Biochemist: The target is a bacterial BolA family transcriptional regulator: METNTIAELIKSGLNNAQVEVKDTTGGGDHFSAIVVSDDFQGLSLVDQHQLVYKSLGKYLTKEIHALQLKTLTMSEWNKNNSEE

The starting nanobody, numbered sequentially along its chain, is: QVQLQESGGGLVQPGSSLRLSCAASGFTFSNYNMHWVRQAPGKGPEWVSIIFSFKDETNYATSVKGRFSISRDNPSKTLYLQMNSLRPEDSAVYYCARDKPGMFEAGGNMEDYYRGQGTQVTVSS

Structure prediction before any mutation:
Amino acid sequence: METNTIAELIKSGLNNAQVEVKDTTGGGDHFSAIVVSDDFQGLSLVDQHQLVYKSLGKYLTKEIHALQLKTLTMSEWNKNNSEE
Amino acid sequence: QVQLQESGGGLVQPGSSLRLSCAASGFTFSNYNMHWVRQAPGKGPEWVSIIFSFKDETNYATSVKGRFSISRDNPSKTLYLQMNSLRPEDSAVYYCARDKPGMFEAGGNMEDYYRGQGTQVTVSS
Repeated sequence: METNTIAELIKSGLNNAQVEVKDTTGGGDHFSAIVVSDDFQGLSLVDQHQLVYKSLGKYLTKEIHALQLKTLTMSEWNKNNSEE
Repeated sequence: QVQLQESGGGLVQPGSSLRLSCAASGFTFSNYNMHWVRQAPGKGPEWVSIIFSFKDETNYATSVKGRFSISRDNPSKTLYLQMNSLRPEDSAVYYCARDKPGMFEAGGNMEDYYRGQGTQVTVSS
């Protein structure tokens, strides 16, 4: 599965999301993603992750065998970038 | 402390059915995806099935699709696996498993799960 396809699926399930996806093995089924969205505001970490998993739907377990996931609000993203 | 306790395994003949149960504690059960993973002697672990926290979404490994059914009862914090038309190749220790934070796994990498001690299923004529 291509990283751009995964990024677009995640964006389609969230409002105004910024998404970076990497193929961690080069095999097209193990990925890492950084997802930035204000849809995560007020949610626990597990609830933030479940929104991303819901956006990926049936592709989880089929084309996506593993996903390492980091979720941030826009405020958290901007704070991390200013500290670099 | 995440705790998962599997039960319901046994020795059965081919074509039989079994229902596995997994009692969960130490976390908000309804918020997490839950999996079954199995490991046969001398083989690597094999992912079997998932039930997602969102609605009734489920998925299965191709080797068990149409024969196995995963379900959950959130009030009792219990996960189930109904196994029908059992075959000798289904013989394994079956583990109930939960995702670790930020780690989705649909494979045999057991480091990415919290899991129980397993329940043995043996299908033999």

Structural biologist: All structures and outcomes here are predictions, with no experiment behind them.

Biochemist: What happens with F54Q in CDR2 and G102Q in CDR3 together?

Structural biologist: The modelled interface deteriorates sharply. Originally, binder Phe54 rests against target Tyr53 and Lys54, while binder Gly102 hydrogen-bonds through its backbone to target His49 and Leu69. The variant cannot be placed reliably, and either change could be responsible.

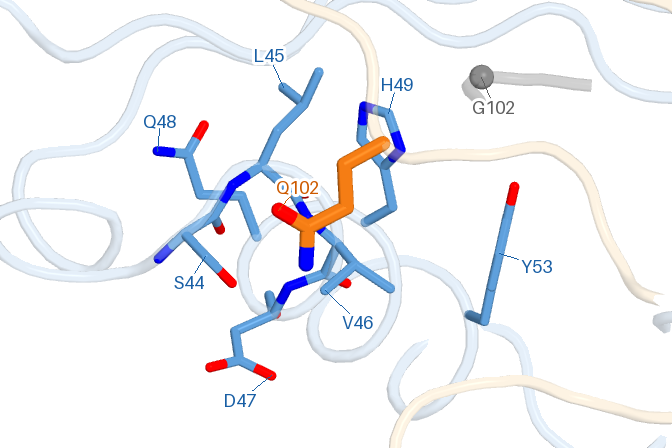
G102Q overlaid on the earlier pose, with the old residue gray, the new orange, and target residues including His49 and Tyr53 blue. Dashes in these pictures mark polar contacts in a single prediction; the text goes by what most predictions agree on, which may be fewer bonds.

Biochemist: And G107D, in CDR3?

Structural biologist: It is superior by the score and becomes the working design. Glycine only grazes target His65, whereas aspartate lies against it and hydrogen-bonds to both it and target His30. A carboxylate plausibly suits these histidines, which can donate hydrogen bonds.

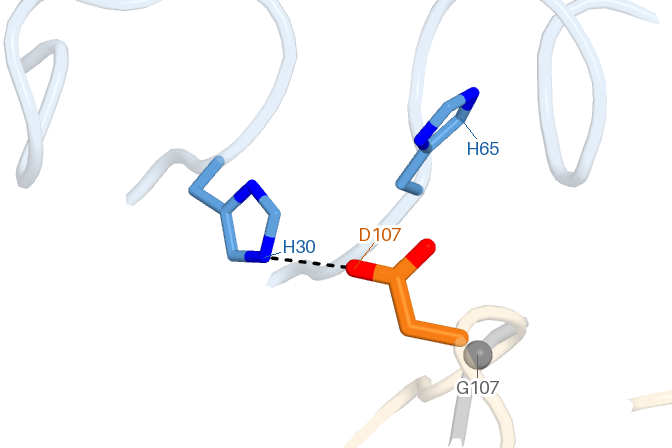
G107D with target His30 and His65.

Biochemist: What about F104V in the same loop?

Structural biologist: That is far inferior by the score. Binder Phe104 contacts target Tyr53, Leu60 and Thr61, and pairs its backbone with target Leu67. Valine yields no dependable pose, probably because it is too short to cover that largely hydrophobic patch.

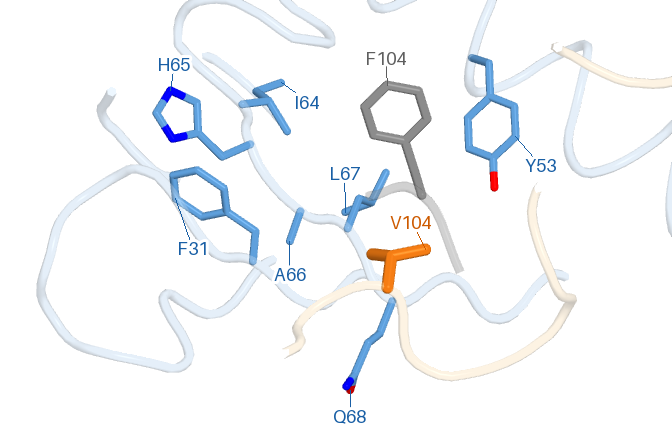
F104V on the earlier pose, with target residues including Tyr53 and Leu67.

Biochemist: How do D99L and E105D, both in CDR3, fare?

Structural biologist: The modelled interface deteriorates greatly, leaving the pose uncertain. Binder Asp99 only skims target Tyr53, as binder Glu105 does target His65 and Ala66, so the contacts don't explain the loss.

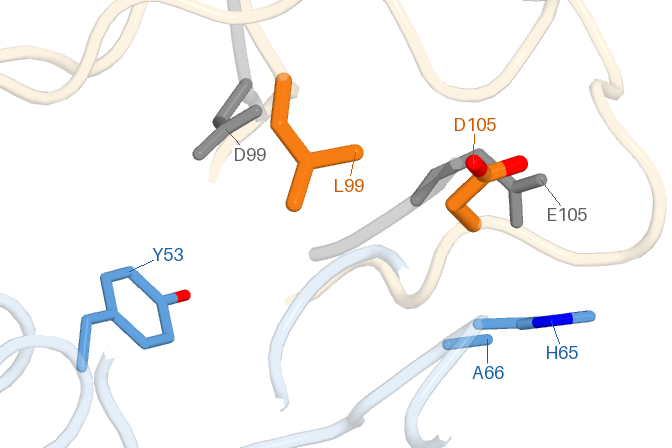
D99L and E105D on the earlier pose, with target Tyr53, His65 and Ala66.

Biochemist: What does G102R do alone?

Structural biologist: By the score it is far inferior, and no trustworthy pose emerges. Glycine brings the binder's backbone close enough to bond with target His49 and Leu69. I infer that a large side chain either lacks room or distorts the loop.

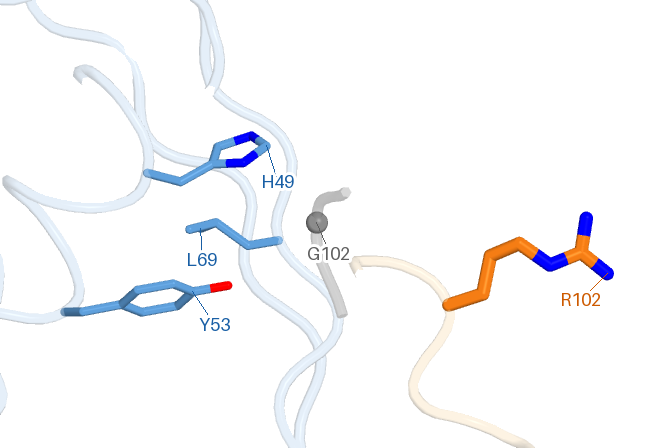
G102R on the earlier pose, with target His49, Tyr53 and Leu69.

Biochemist: And D107F?

Structural biologist: The modelled interface deteriorates severely, with no reliable placement. Phenylalanine is bulky and cannot reproduce aspartate's hydrogen bonds to target His30 and His65. Since glycine is tolerated without those bonds, the bulk probably matters too.

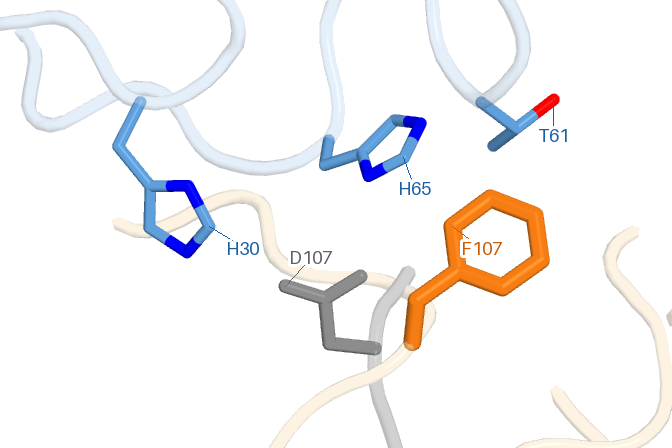
D107F with target His30, Thr61 and His65.

Biochemist: How does D107E compare?

Structural biologist: It is about level by the score, so the working design keeps Asp107. Glutamate still bonds to target His30 and leans on target His65, and binder Glu105 gains contact with target Ala66. However, the hydrogen bond to His65 goes, and the longer acid approaches the like charge of target Asp29. These effects may cancel.

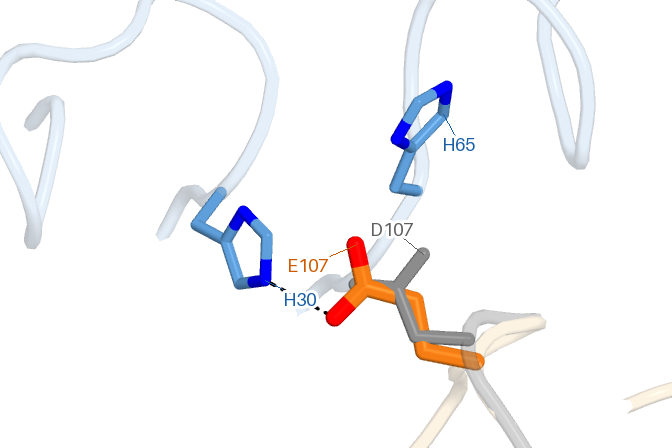
D107E with target His30 and His65.

Biochemist: What about N31K in CDR1?

Structural biologist: The modelled interface improves, and Lys31 joins Asp107 in the working design. The backbone hydrogen bond to target Gln50 persists, while lysine adds packing against target Val46 and Asp47 and a salt bridge to the latter. Its length and positive charge appear well matched to this helix.

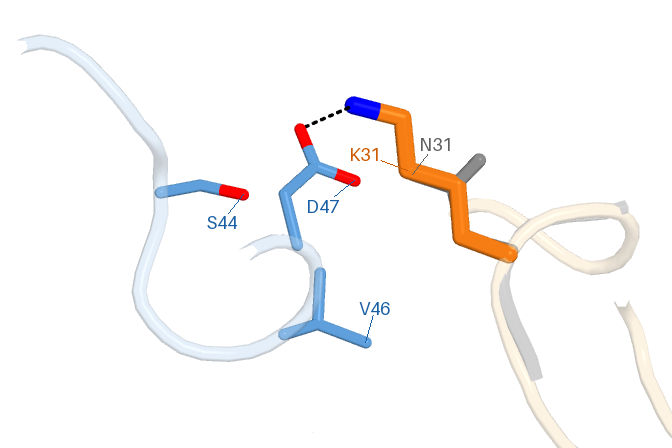
N31K with target Ser44, Val46 and Asp47.

Biochemist: And A106F in CDR3?

Structural biologist: That variant is far inferior by the score. Like alanine, phenylalanine touches target Thr61 and His65 and bonds to the latter's backbone, but its neighbours are affected. Although binder Asn59 gains packing on target Thr61, binder Phe104 loses it, and binder Asp107 loses its hydrogen bond and packing with target His65. The ring seems to crowd the loop.

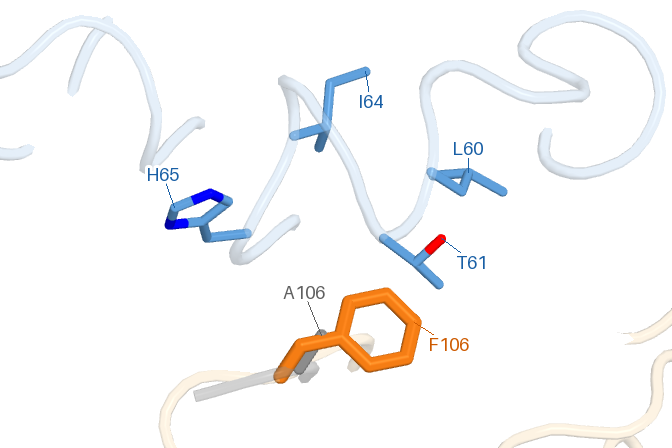
A106F with target Leu60, Thr61, Ile64 and His65.

Biochemist: What comes of F52L in CDR2?

Structural biologist: The modelled interface deteriorates. Phenylalanine sits against target Leu60, which leucine hardly reaches, and binder Phe54 also loses contact with target Tyr53. Hydrophobicity alone seems insufficient here without the ring's reach.

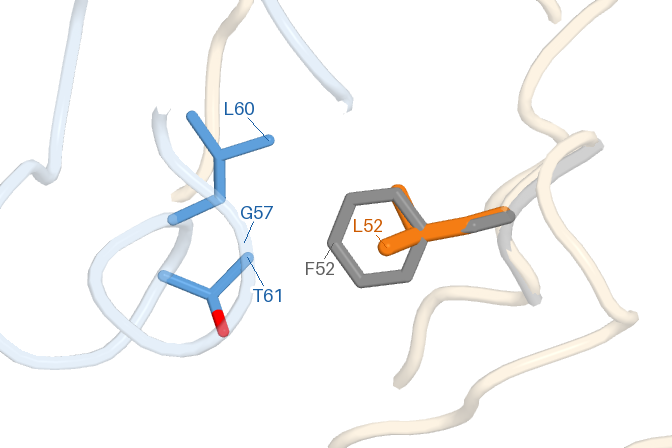
F52L with target Gly57, Leu60 and Thr61.

Biochemist: And Y32A in CDR1?

Structural biologist: It is inferior by the score. Tyrosine covers target Val46, while alanine merely brushes target Gln50. Binder Lys31 also loses its Val46 contact, and target His65 loses packing from binder Ala106 and the hydrogen bond from binder Asp107. A new contact between binder Glu105 and target Ala66 apparently doesn't compensate. The tyrosine may help seat the whole binder.

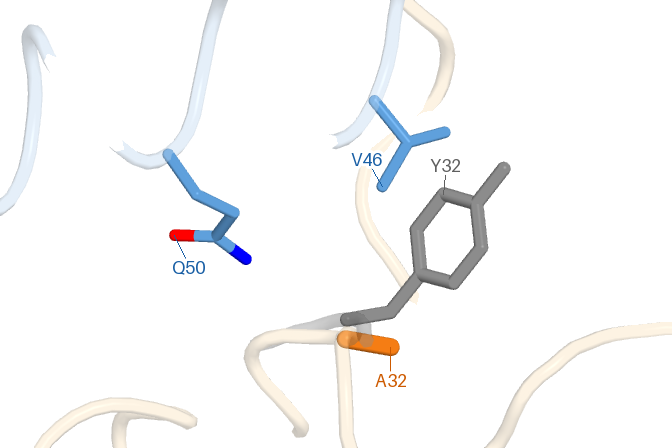
Y32A with target Val46 and Gln50.

Biochemist: What if D99L is paired with D107L?

Structural biologist: The modelled interface deteriorates markedly, and the pose becomes unreliable. Leucine cannot replace binder Asp107's hydrogen bonds to target His30 and His65. Binder Asp99 scarcely meets target Tyr53 but might support the loop's shape, so the blame cannot be assigned.

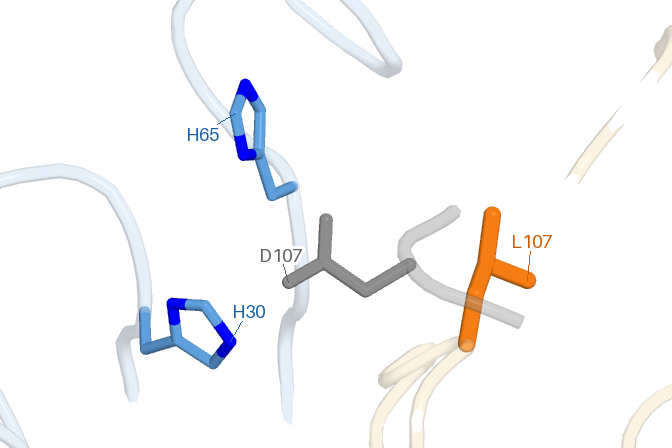
D107L on the earlier pose, with target His30 and His65.

Biochemist: How about N59Q in CDR2?

Structural biologist: It is far inferior by the score, with no convincing pose. Binder Asn59 hydrogen-bonds to target Thr61. Glutamine carries the same amide one carbon farther out, which suggests that exact reach matters.

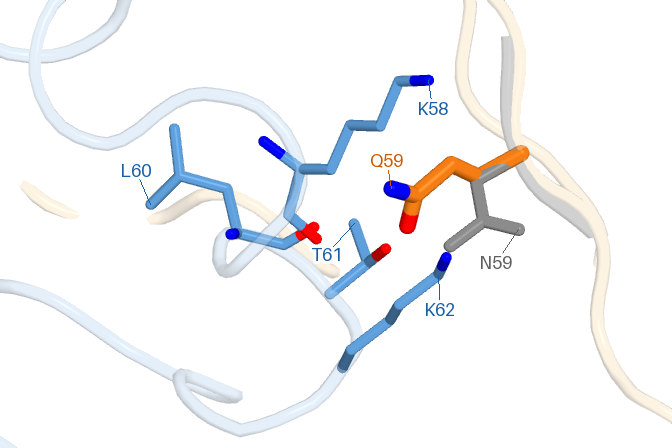
N59Q on the earlier pose, with target Lys58, Leu60, Thr61 and Lys62.

Biochemist: And F54H?

Structural biologist: The modelled interface holds about steady, and the working design retains Phe54. Histidine keeps the contact with target Lys54 but gives up target Tyr53. A smaller, more polar ring therefore seems adequate here.

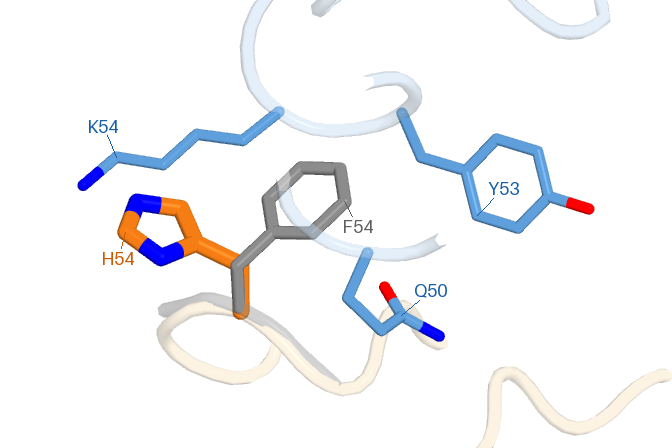
F54H with target Gln50, Tyr53 and Lys54.

Biochemist: What do Y32I and D107Q do together?

Structural biologist: The variant is far inferior by the score and cannot be positioned with confidence. It removes both the ring against target Val46 and the acid bonded to target His30 and His65. Either loss could contribute.

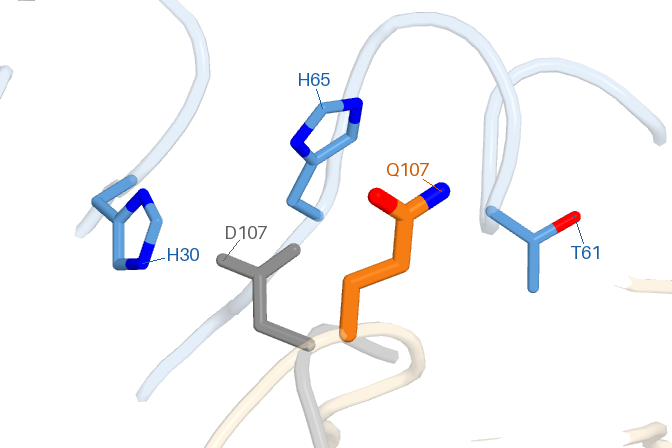
D107Q with target His30, Thr61 and His65.

Biochemist: And N33D in CDR1 with A106S?

Structural biologist: The modelled interface deteriorates steeply, without a credible pose. Binder Asn33 hydrogen-bonds to target Gln50, and aspartate swaps its donor group for a charge. Serine adds polarity where binder Ala106 nestles against target Thr61 and His65. Both are plausible costs, but they can't be separated.

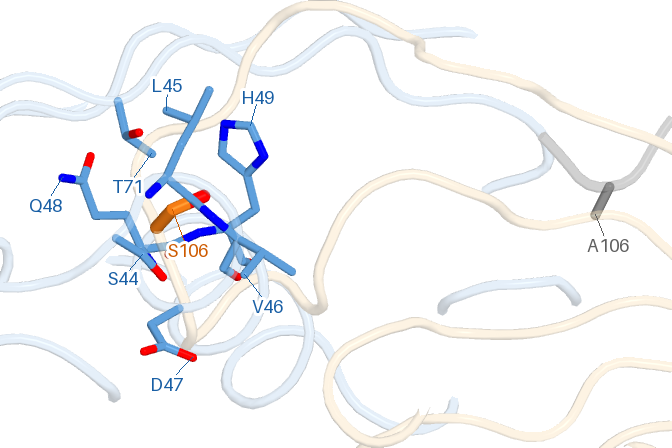
A106S on the earlier pose, with target residues including Val46, His49 and Thr71.

Biochemist: What about E105T with A106V?

Structural biologist: The pair is superior by the score, and both enter the working design. Where glutamate makes only glancing contact, binder Thr105 hydrogen-bonds to the backbone of target His65 and rests on target Ala66. Binder Val106 preserves alanine's contacts. Target Thr61 gains packing from binder Asn59 and loses it from binder Ile50, while binder Asp107 gives up target His65 and settles against target His30. Compact, branched side chains may fit this stretch well, though neither change can be credited alone.

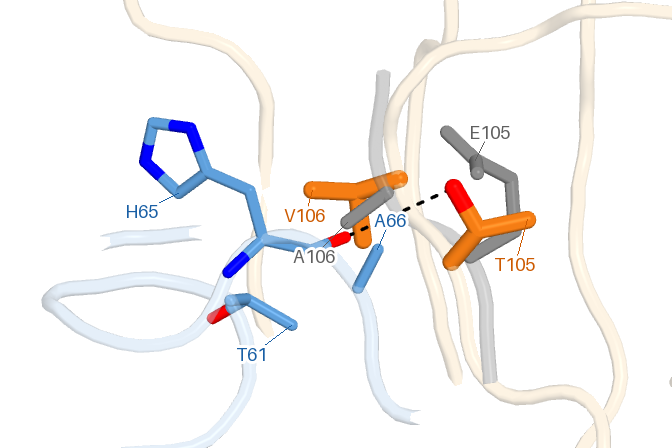
E105T and A106V with target Thr61, His65 and Ala66.

Biochemist: Which design is best overall?

Structural biologist: The one carrying N31K, E105T, A106V and G107D. It is far superior to the start by the score, and its interface is confidently predicted.

Its sequence is: QVQLQESGGGLVQPGSSLRLSCAASGFTFSKYNMHWVRQAPGKGPEWVSIIFSFKDETNYATSVKGRFSISRDNPSKTLYLQMNSLRPEDSAVYYCARDKPGMFTVDGNMEDYYRGQGTQVTVSS

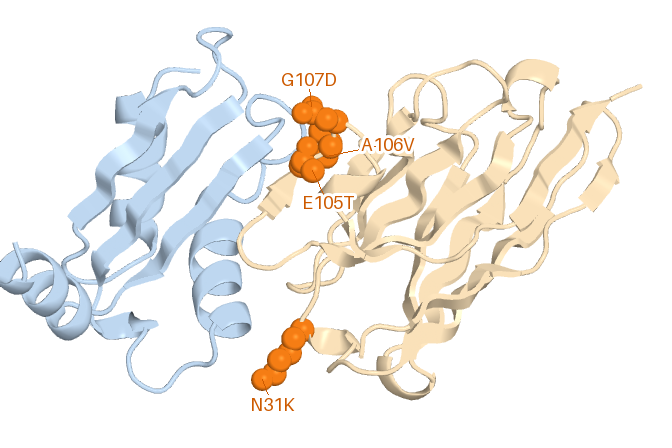
The final complex, with the target pale blue, the binder pale orange and side chains that differ from the start as orange spheres.

Biochemist: So what does this target want from a binder?

Structural biologist: The predictions favor a CDR3 whose backbone, at positions 102, 104 and 106, pairs with target Leu69, Leu67 and His65. In that loop they favor glycine at 102, phenylalanine at 104 against target Tyr53 and Leu60, threonine and valine together at 105 and 106, and an acid at 107 beside target His30.

In CDR1, they favor Lys31 opposite target Asp47 and Tyr32 over target Val46, with binder Asn33 bonding to target Gln50. In CDR2, they favor Phe52 on target Leu60, Asn59 at target Thr61, and either phenylalanine or histidine at 54 against target Lys54.

They argue against large side chains at binder positions 102 and 106, a bulky hydrophobe at 107, a longer amide at 59, and trading the rings at 32, 52 or 104 for smaller aliphatic groups.